Target sequence (a GntR C-terminal domain-containing protein from Streptosporangiaceae): MNGTTPELNLEEERLLGIVLRADGPVGARLAGRQLRESGLEVSEATVSRIFKRLDDFGLTMPSGRKGRTLTEHGRRCAEALSARQRHEEEFARAFDIRTVEQLLDLLHARRGVEREIAGRAASKATDDDVASLEEILRSHERRLADDEDARQVGMDFHRAIARIAGSDLLGALAGAVLNESLIPLEKVLDVITGGHGTVGQSVPEHVEIVSAIRRRDPAAAEEAMARHLTRLIDEVTEFSRSDQVRIFDRLLMFTRQS

Starting sequence (an 89-residue minibinder): MTKLEMLKNNIQTIKLFIAQIERELEKNREAIEASGYDEEVIEKARLYAEPMFDLLEYLQNLKAERVARYRREQAAAGNDDDEDDDDLD

The two are predicted to dock like this:
């Protein structure tokens, strides 16, 4: 199967990309310099060995004594890898939240994904699943009472519901929108607003969601999750209209760097 | 969570941000020293530090406001003879 794309490691993928972008044959010295500029510490000898492996895969070929060029197969593989990498980078960049407006976008995405997940969990939950959710709620309550960081436990609640829903696709989307980078964002919001609506109100709202799941009521679970996230959206929206939004954005940027 | 507990948690979070900013400013000063007071390093450091000084001033003022609010809530709850928690400052 000469058309099969081999699995490439990071160094091989980057080298293939360098050859794709070049205006002619690429030698080990030039490629090595470009790889080091990109953050990979490789010797010219290592680059030569990587080229040999790419030749063996049929992706590159020697061009006289001037270095390597792509084969036809290599060009197709390199273009496909480049397109995939661009999509991955665009996706990751969308979750690099630096402003209140971007935080609102994330909360809207969460509402869409998590309301569906809650409804499905209500249809699929076992008695053991409900007991697990109830234990997470008790842990959340204990952490709030003891001044421990309840934000991680709150996120675990949402992740547990996603697991109960049992969809690989919805689970992957939940993982993206329930990223641990949200914890610093909630800290900044709590600092500025005085904590009045974000952490303390989530526990009663989570209880409503679990009650609907226990009753096997998908419509009620969906609606309870949507209300929870709509409250968060409304609080951030109200804040976004305040004179303090520039300080919020700046503090948010600082927490991202730390 | 009570109003007092929420205010205390809020104050502690503000203190953590202040400490983090102060630590970054210290690293910034150390970078200037390590460069041998290179003018390009000093200018980069000044641009980096300027918004952090503004942020630090805002957070110090916010902390003071929340400590004052905590004291008022403490007095309203009849706990005005409780020992103060040094962690508020």
């Amino acid at each position: 199967m000469n058309g099969t794309t081999p699995e490439l490691n990071l160094e091989e993928e980057r080298l293939l990309g360098i050859v794709l972008r070049a205006d002619g044959p690429v030698g080990a010295r030039l490629a090595g310099r470009q790889l080091r500029e990109s953050g990979l510490e490789v010797s010219e000898a290592t680059v030569s060995r990587i080229f040999k492996r790419l030749d063996d895969f049929g992706l590159t070929m020697p061009s006289g004594r001037k270095g390597r060029t792509l084969t036809e197969h290599g060009r197709r593989c390199a273009e496909a890898l480049s397109a995939r990498q661009r999509h991955e980078e665009e996706f990751a960049r969308a979750f690099d939240i630096r402003t209140v407006e971007q935080l609102l976008d994330l909360l809207h995405a969460r509402r869409g994904v998590e309301r569906e997940i809650a409804g499905r969990a209500a249809s699929k939950a076992t008695d053991d699943d409900v007991a697990s959710l109830e234990e997470i709620l008790r842990s959340h309550e204990r952490r709030l009472a003891d001044d421990e960081d309840a934000r991680q436990v709150g996120m675990d609640f949402h992740r547990a519901i996603a697991r109960i829903a049992g969809s690989d696709l919805l689970g992957a989307l939940a993982g993206a929108v329930l990223n641990e980078s949200l914890i610093p964002l909630e800290k900044v919001l709590d600092v500025i607003t005085g904590g009045h609506g974000t952490v303390g109100q989530s526990v009663p709202e989570h209880v409503e969601i679990v009650s609907a799941i226990r009753r096997r009521d998908p419509a009620a679970a969906e609606e309870a999750m949507a209300r929870h996230l709509t409250r968060l959206i409304d609080e951030v929206t109200e804040f976004s209209r305040s004179d303090q939004v520039r300080i919020f954005d700046r503090l948010l940027m600082f927490t991202r760097q730390s | 969570m009570t109003k007092l507990e929420m205010l205390k948690n809020n104050i502690q979070t503000i203190k953590l941000f202040i400490a983090q900013i102060e630590r970054e400013l210290e690293k910034n000063r150390e970078a200037i020293e390590a460069s041998g007071y290179d003018e390009e390093v000093i200018e980069k450091a000044r641009l980096y530090a300027e918004p952090m000084f503004d942020l630090l001033e805002y957070l110090q003022n916010l902390k003071a406001e929340r400590v004052a609010r905590y004291r008022r809530e403490q007095a309203a709850a009849g706990n005005d003879d409780d020992e103060d928690d040094d962690d508020l400052d």

The site on the target comprised a helical segment bearing E141, L144 and A145, with D147 and R151 nearby; a stretch from K187 to V203 that included the glycine-rich loop T193 to G200; and a helical surface where F239, I247, L251 and F254 lay beside R246 and R250. Throughout, residues numbered 140 or above belong to the target, and the rest to the binder.

All structures and outcomes were computational predictions, and none came from an experiment. The starting minibinder, which could not be placed on the target with confidence, was the first parent sequence, meaning the best design so far, to which new edits were applied.

## Design 1: T2L and Q12N

With T2L and Q12N, both in binder helix 1, the modelled interface improved. The binder now had a defined pose, although L2 made no consistent contact and N12 only grazed target D147. These contacts did not explain the gain, and neither edit could be credited alone. Both were carried forward.

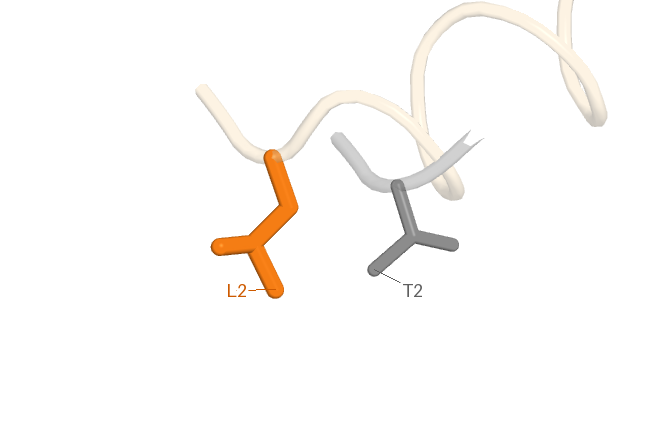
The T2L edit, with the old side chain gray and the new one orange; target residues, blue in the close-ups, were too distant to be drawn here. Throughout, dashed lines are the polar contacts of just the one model drawn; a bond that most other predictions lack is treated as absent in the text.

## Design 2: P51G

P51G, in helix 2, left the modelled interface about as good as before. Proline and glycine each only brushed target R250, so there was little direct contact to lose. A salt bridge between binder K8 and target D147 disappeared at no evident cost. The parent sequence was retained.

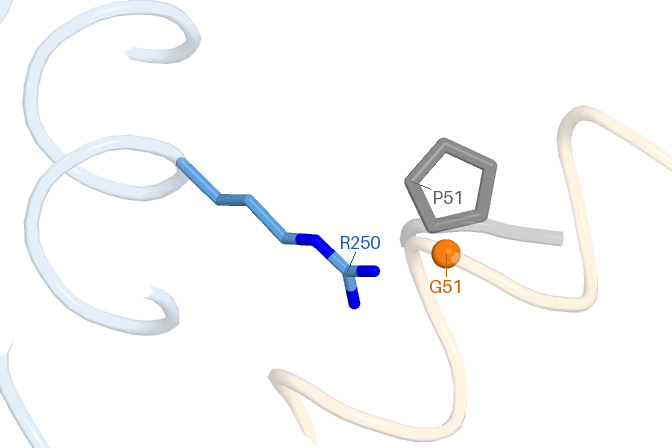
P51G beside target R250.

## Design 3: M1A and Q20M

Together, M1A and Q20M were expected to reduce affinity. In the parent sequence, the loop residue M1 had no stable target partner, while Q20 in helix 1 lay against target F254. The variant could not be placed reliably, leaving no new contacts from which to assign the loss. Neither edit was kept.

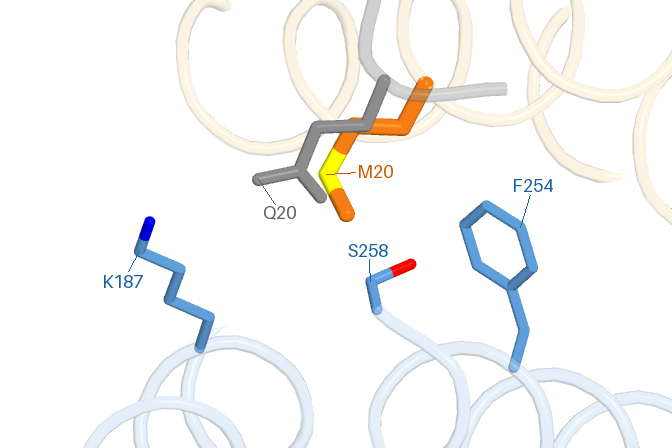
Q20M with target K187, F254 and S258.

## Design 4: N9D and Y48F

The modelled interface deteriorated with N9D and Y48F, and the pose became uncertain. Beforehand, N9 in helix 1 had made no lasting contact, and Y48 in helix 2 had only just reached target Q257. Such sparse contacts offered no explanation, and both edits were discarded.

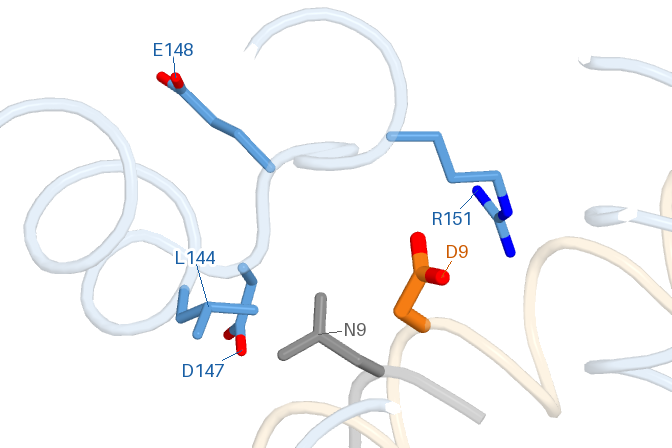
N9D with target L144, D147, E148 and R151.

## Design 5: I21A

I21A, in helix 1, greatly improved the modelled interface. Alanine rested against target F254, as isoleucine had, but the pose shifted. Binder L2 now met target L144, and E5 met L144 and A145. The K8–D147 and D54–R250 salt bridges were lost, as was the contact of binder F17 with V188. A smaller side chain may have let the helix settle differently around F254, bringing its N-terminal end onto the target. This design became the parent sequence.

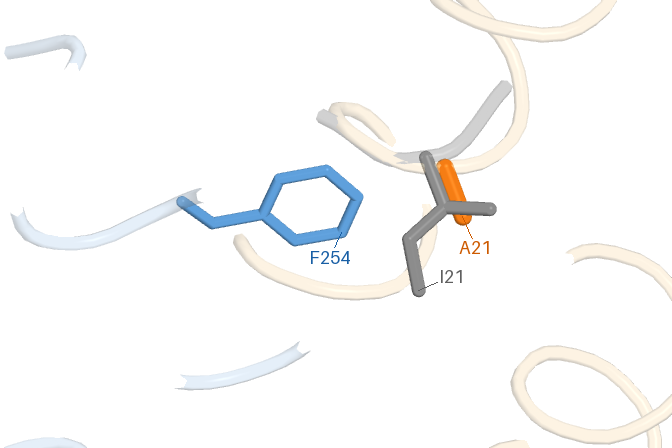
I21A beside target F254, with the old binder superimposed on the new pose.

## Design 6: R66K

R66K, in helix 2, was expected to reduce affinity sharply. Arginine had hydrogen-bonded to the backbone of target T193 and lain against G194 and V199. Lysine bonded to the G194 backbone instead and packed only there, while binder L2 lost contact with L144. Because the charge was conserved, the reach and hydrogen-bonding geometry of arginine probably mattered at this loop. The edit was dropped.

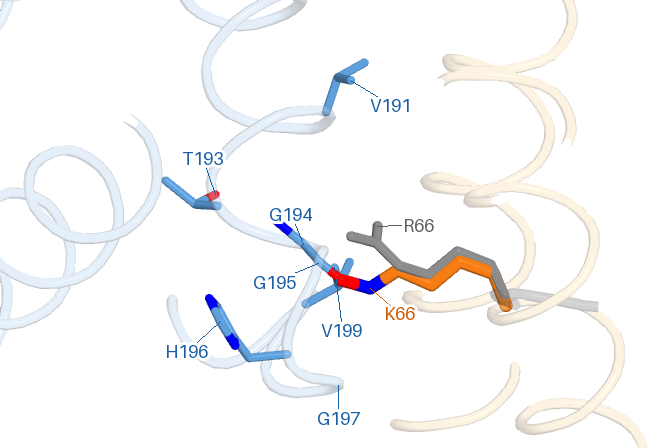
R66K with target V191, T193 to G197, and V199.

## Design 7: K8Q and L59E

With K8Q in helix 1 and L59E in helix 2, the modelled interface deteriorated severely, and no reliable pose remained. K8 had made only glancing contact with target D147, and L59 with V191 and L251. A carboxylate near those nonpolar residues may have been costly, but its effect was not separated from that of K8Q. The parent sequence stood.

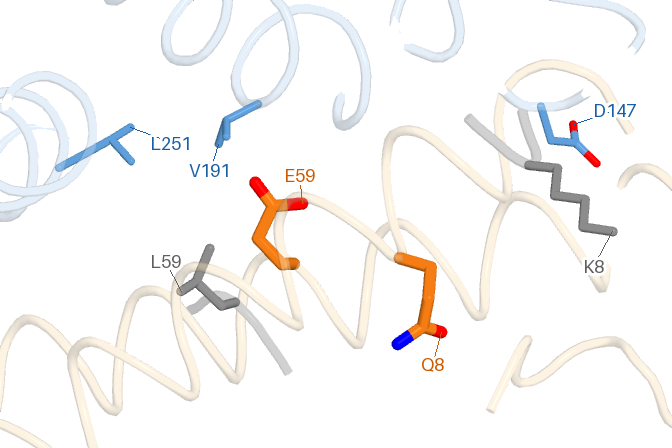
L59E and K8Q with target D147, V191 and L251.

## Design 8: R66Y

R66Y was expected to reduce affinity and was not adopted. Tyrosine preserved the packing against target G194 and V199, but its hydrogen bond went to the backbone of G194 in place of T193. Binder N10 lost its contacts with D190 and V199, and R69 its contact with G197. New packing of Y48 against target R250 and M253, and of L55 against R250, did not compensate. As with lysine, the missing T193 bond was a plausible contributor.

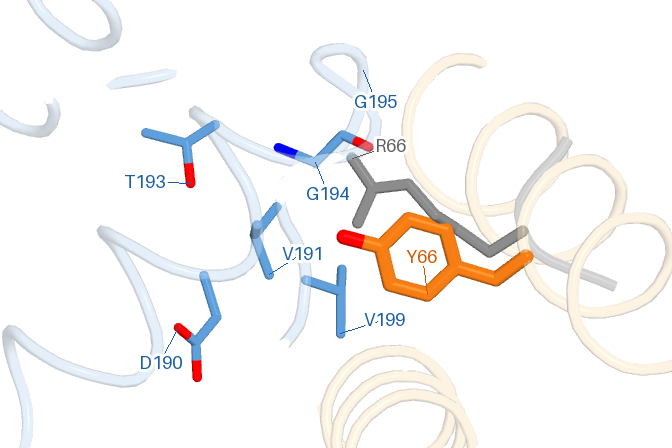
R66Y with target D190, V191, T193, G194, G195 and V199.

## Design 9: L55M and R66L

The helix 2 pair L55M and R66L made the modelled interface deteriorate. M55 kept the contacts with target I247, L251 and F254 and added R250. L66, whose side chain cannot form hydrogen bonds, only skimmed G194 and V199. Binder N10 lost its bond to the D190 backbone, although Y58 gained one to the V191 backbone and L62 reached G194. The result fitted a preference for arginine at position 66, but left the effect of L55M unresolved. Neither edit was retained.

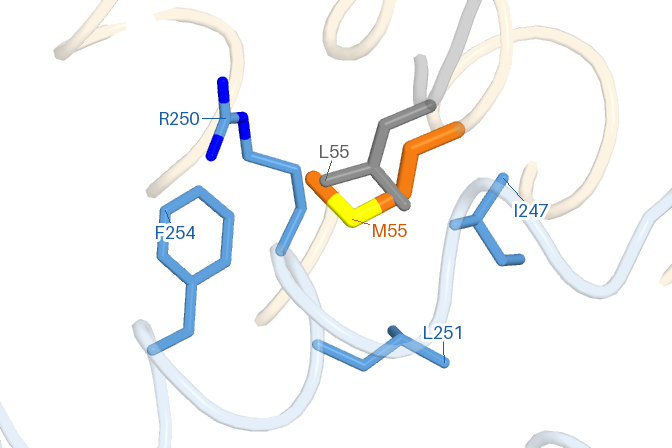
L55M with target I247, R250, L251 and F254.

## Design 10: L62F

A large reduction in affinity was expected from L62F, in helix 2. Leucine had packed against target V191, and phenylalanine reached I192 as well. Elsewhere, however, binder L2 and E5 lost their packing with L144, and the D54–R246 salt bridge broke. The larger ring may have disturbed the seating of both helices for a small local gain. Leucine was kept.

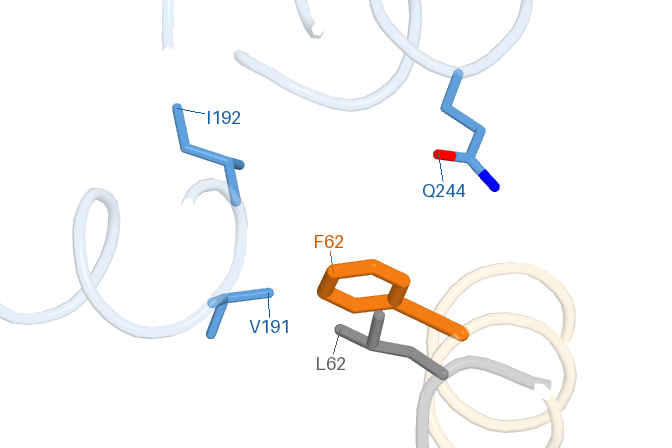
L62F with target V191, I192 and Q244.

## Design 11: Q20M

On its own, Q20M was expected to leave affinity about the same. Methionine lay against target F254 as glutamine had, suggesting that this contact did not need the amide. Binder E5 lost its packing with L144, and the parent sequence was not replaced.

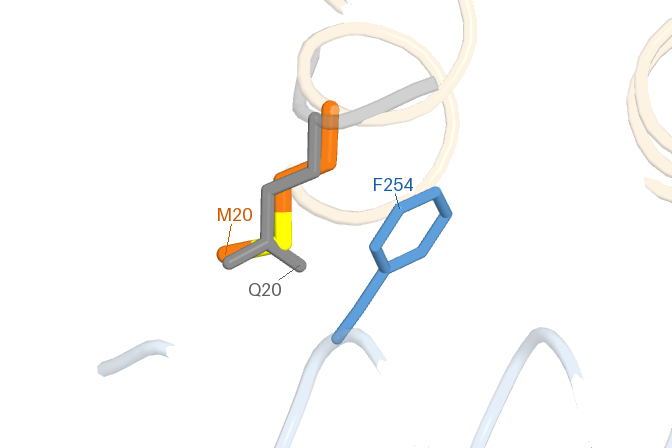
Q20M beside target F254.

## Design 12: L55W

After L55W, the modelled interface deteriorated markedly. Leucine had sat among target I247, L251 and F254, whereas the tryptophan variant had no dependable pose. Its bulky, rigid indole was probably too large for a hydrophobic patch that had accommodated leucine and the flexible methionine. The edit was rejected.

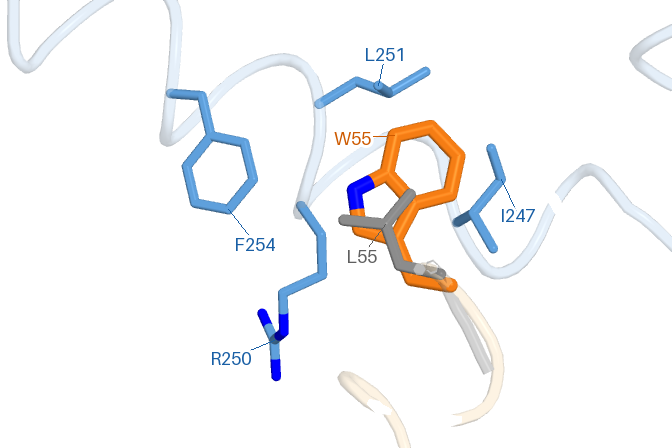
L55W with target I247, R250, L251 and F254, the variant superimposed on the earlier design's pose.

## Design 13: L2S

L2S was expected to reduce affinity substantially. At the start of helix 1, L2 had packed against target E141, L144 and V203; with serine, the binder could no longer be placed confidently. A small polar side chain presumably could not supply that nonpolar contact, in keeping with the uncertain pose of the starting design, which had threonine here. Leucine remained.

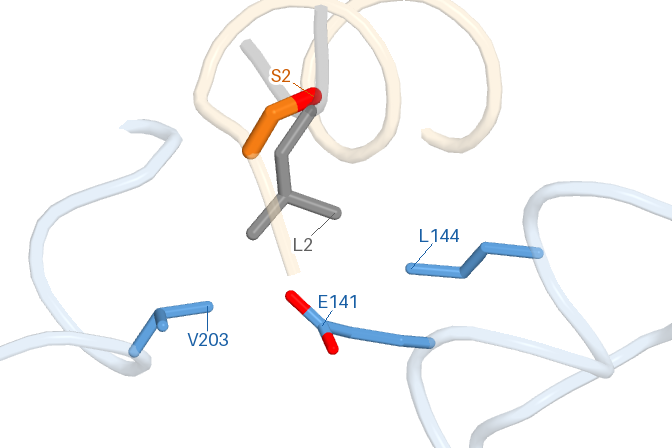
L2S with target E141, L144 and V203.

## Design 14: E24D and D54K

Combining E24D and D54K caused a steep deterioration of the modelled interface. In helix 1, E24 had rested on target F254, but the shorter aspartate only grazed F254 and Q257. In helix 2, the salt bridge from D54 to target R246 gave way to a faint contact between K54 and I247. Binder M6 and N9 gained packing with H140 and D147, respectively, while the E5–A145, N9–L144 and N12–D147 contacts were lost. Either the shortening or the charge reversal near an arginine could have been responsible. Both edits were discarded.

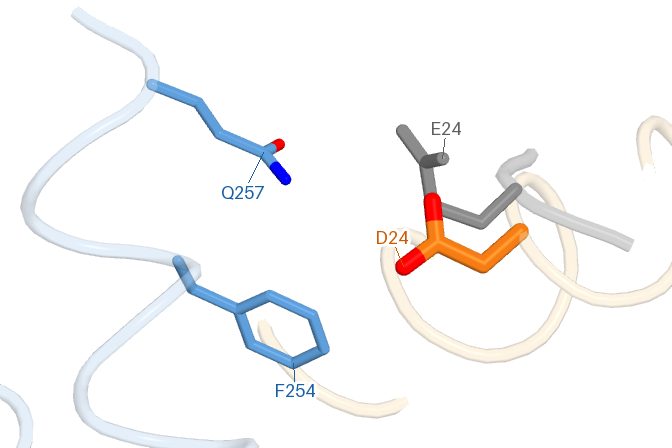
E24D with target F254 and Q257.

## Design 15: E5T and N9D

E5T and N9D, in helix 1, made little difference to the expected affinity. T5 kept the contact with target L144 but not A145. D9 still packed against L144 and formed a salt bridge with R151, but also lay near the like charge of target D190. Binder Y58 gained a hydrogen bond to the V191 backbone, and L2 lost L144. Gains and losses may have cancelled, and the parent sequence stayed in place.

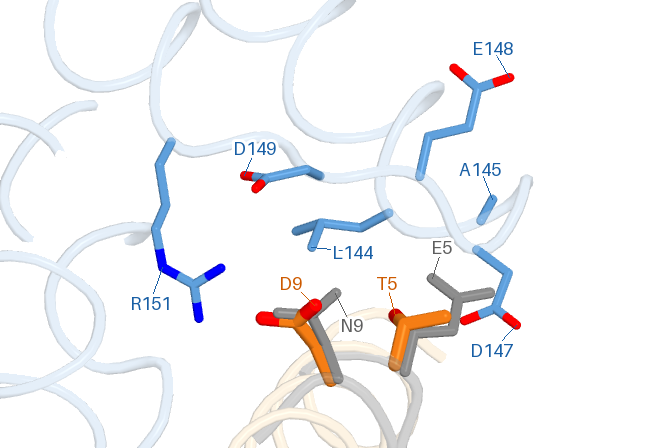
N9D and E5T with target L144, A145, D147, E148, D149 and R151.

## Design 16: E5G and F17Y

The modelled interface deteriorated greatly with E5G and F17Y, both in helix 1. Glycine gave up the packing against target L144 and A145 and scarcely reached D147. F17 had contacted K187, V191, L251, F254 and T255, of which tyrosine kept V191 and L251. Binder M6 gained contact with V199. Glycine may have loosened the helix, or the added hydroxyl may have suited its largely nonpolar surroundings poorly. The edits were not tested separately, and neither was kept.

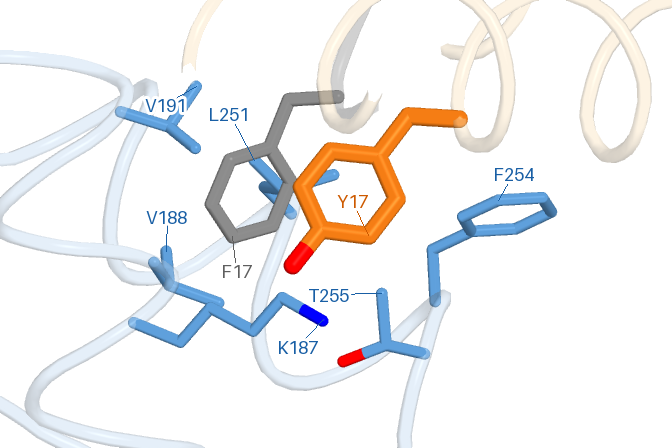
F17Y with target K187, V188, V191, L251, F254 and T255.

## Design 17: R69E

R69E, in helix 2, was expected to enhance affinity. Arginine had lain against target G197, which glutamate touched only lightly. Binder K3 now hydrogen-bonded to the backbones of G197 and V199, and L55 gained packing against R250. Replacing a long cationic side chain with an acidic one may have made the space beside the loop more hospitable to K3. The edit was carried forward.

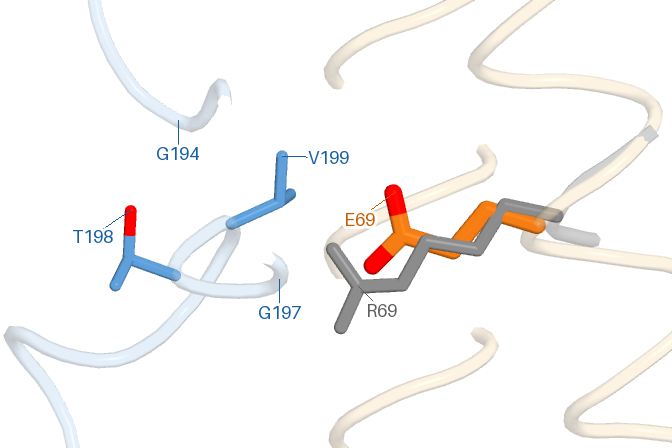
R69E with target G194, G197, T198 and V199.

## The final design and the target's preferences

The best design overall carried T2L, Q12N, I21A and R69E: MLKLEMLKNNINTIKLFIAQAERELEKNREAIEASGYDEEVIEKARLYAEPMFDLLEYLQNLKAERVAEYRREQAAAGNDDDEDDDDLD

Its modelled interface was greatly improved over the start and was predicted with confidence.

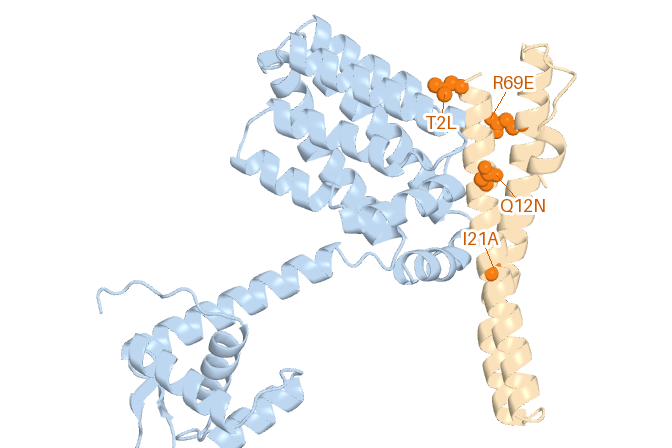
The whole final complex, with the target pale blue, the binder pale orange and the side chains changed by T2L, Q12N, I21A and R69E as orange spheres.

The predictions favored a closely fitted hydrophobic centre, with binder F17, L55 and L62 covering the surface formed by target V191, I247, L251 and F254. Around F254 they favored a small alanine at position 21, accompanied by Q20, E24 and M52, and tolerated methionine at position 20. At the start of helix 1 they favored a nonpolar leucine at position 2, against target E141 and V203, while E5, M6 and N9 covered L144.

At the glycine-rich target loop, the predictions preferred arginine at binder position 66, the only residue tried there that bonded to the T193 backbone. They also preferred glutamate to arginine at position 69, with K3 bonding to the loop. The final model further included hydrogen bonds from binder N10 and Y58 to the backbones of D190 and V191, from N12 to D147 and from T13 to R151, plus the D54–R246 salt bridge, although none of those binder residues was edited alone.

The predictions disfavored tryptophan at position 55, phenylalanine at 62, serine at 2 and even the conservative lysine at 66. With less certainty about the edit responsible, they also disfavored the pairs K8Q/L59E, E24D/D54K, E5G/F17Y, M1A/Q20M and N9D/Y48F. Overall, they favored side chains that appeared to let both helices sit on the target together over those that added bulk at a single contact.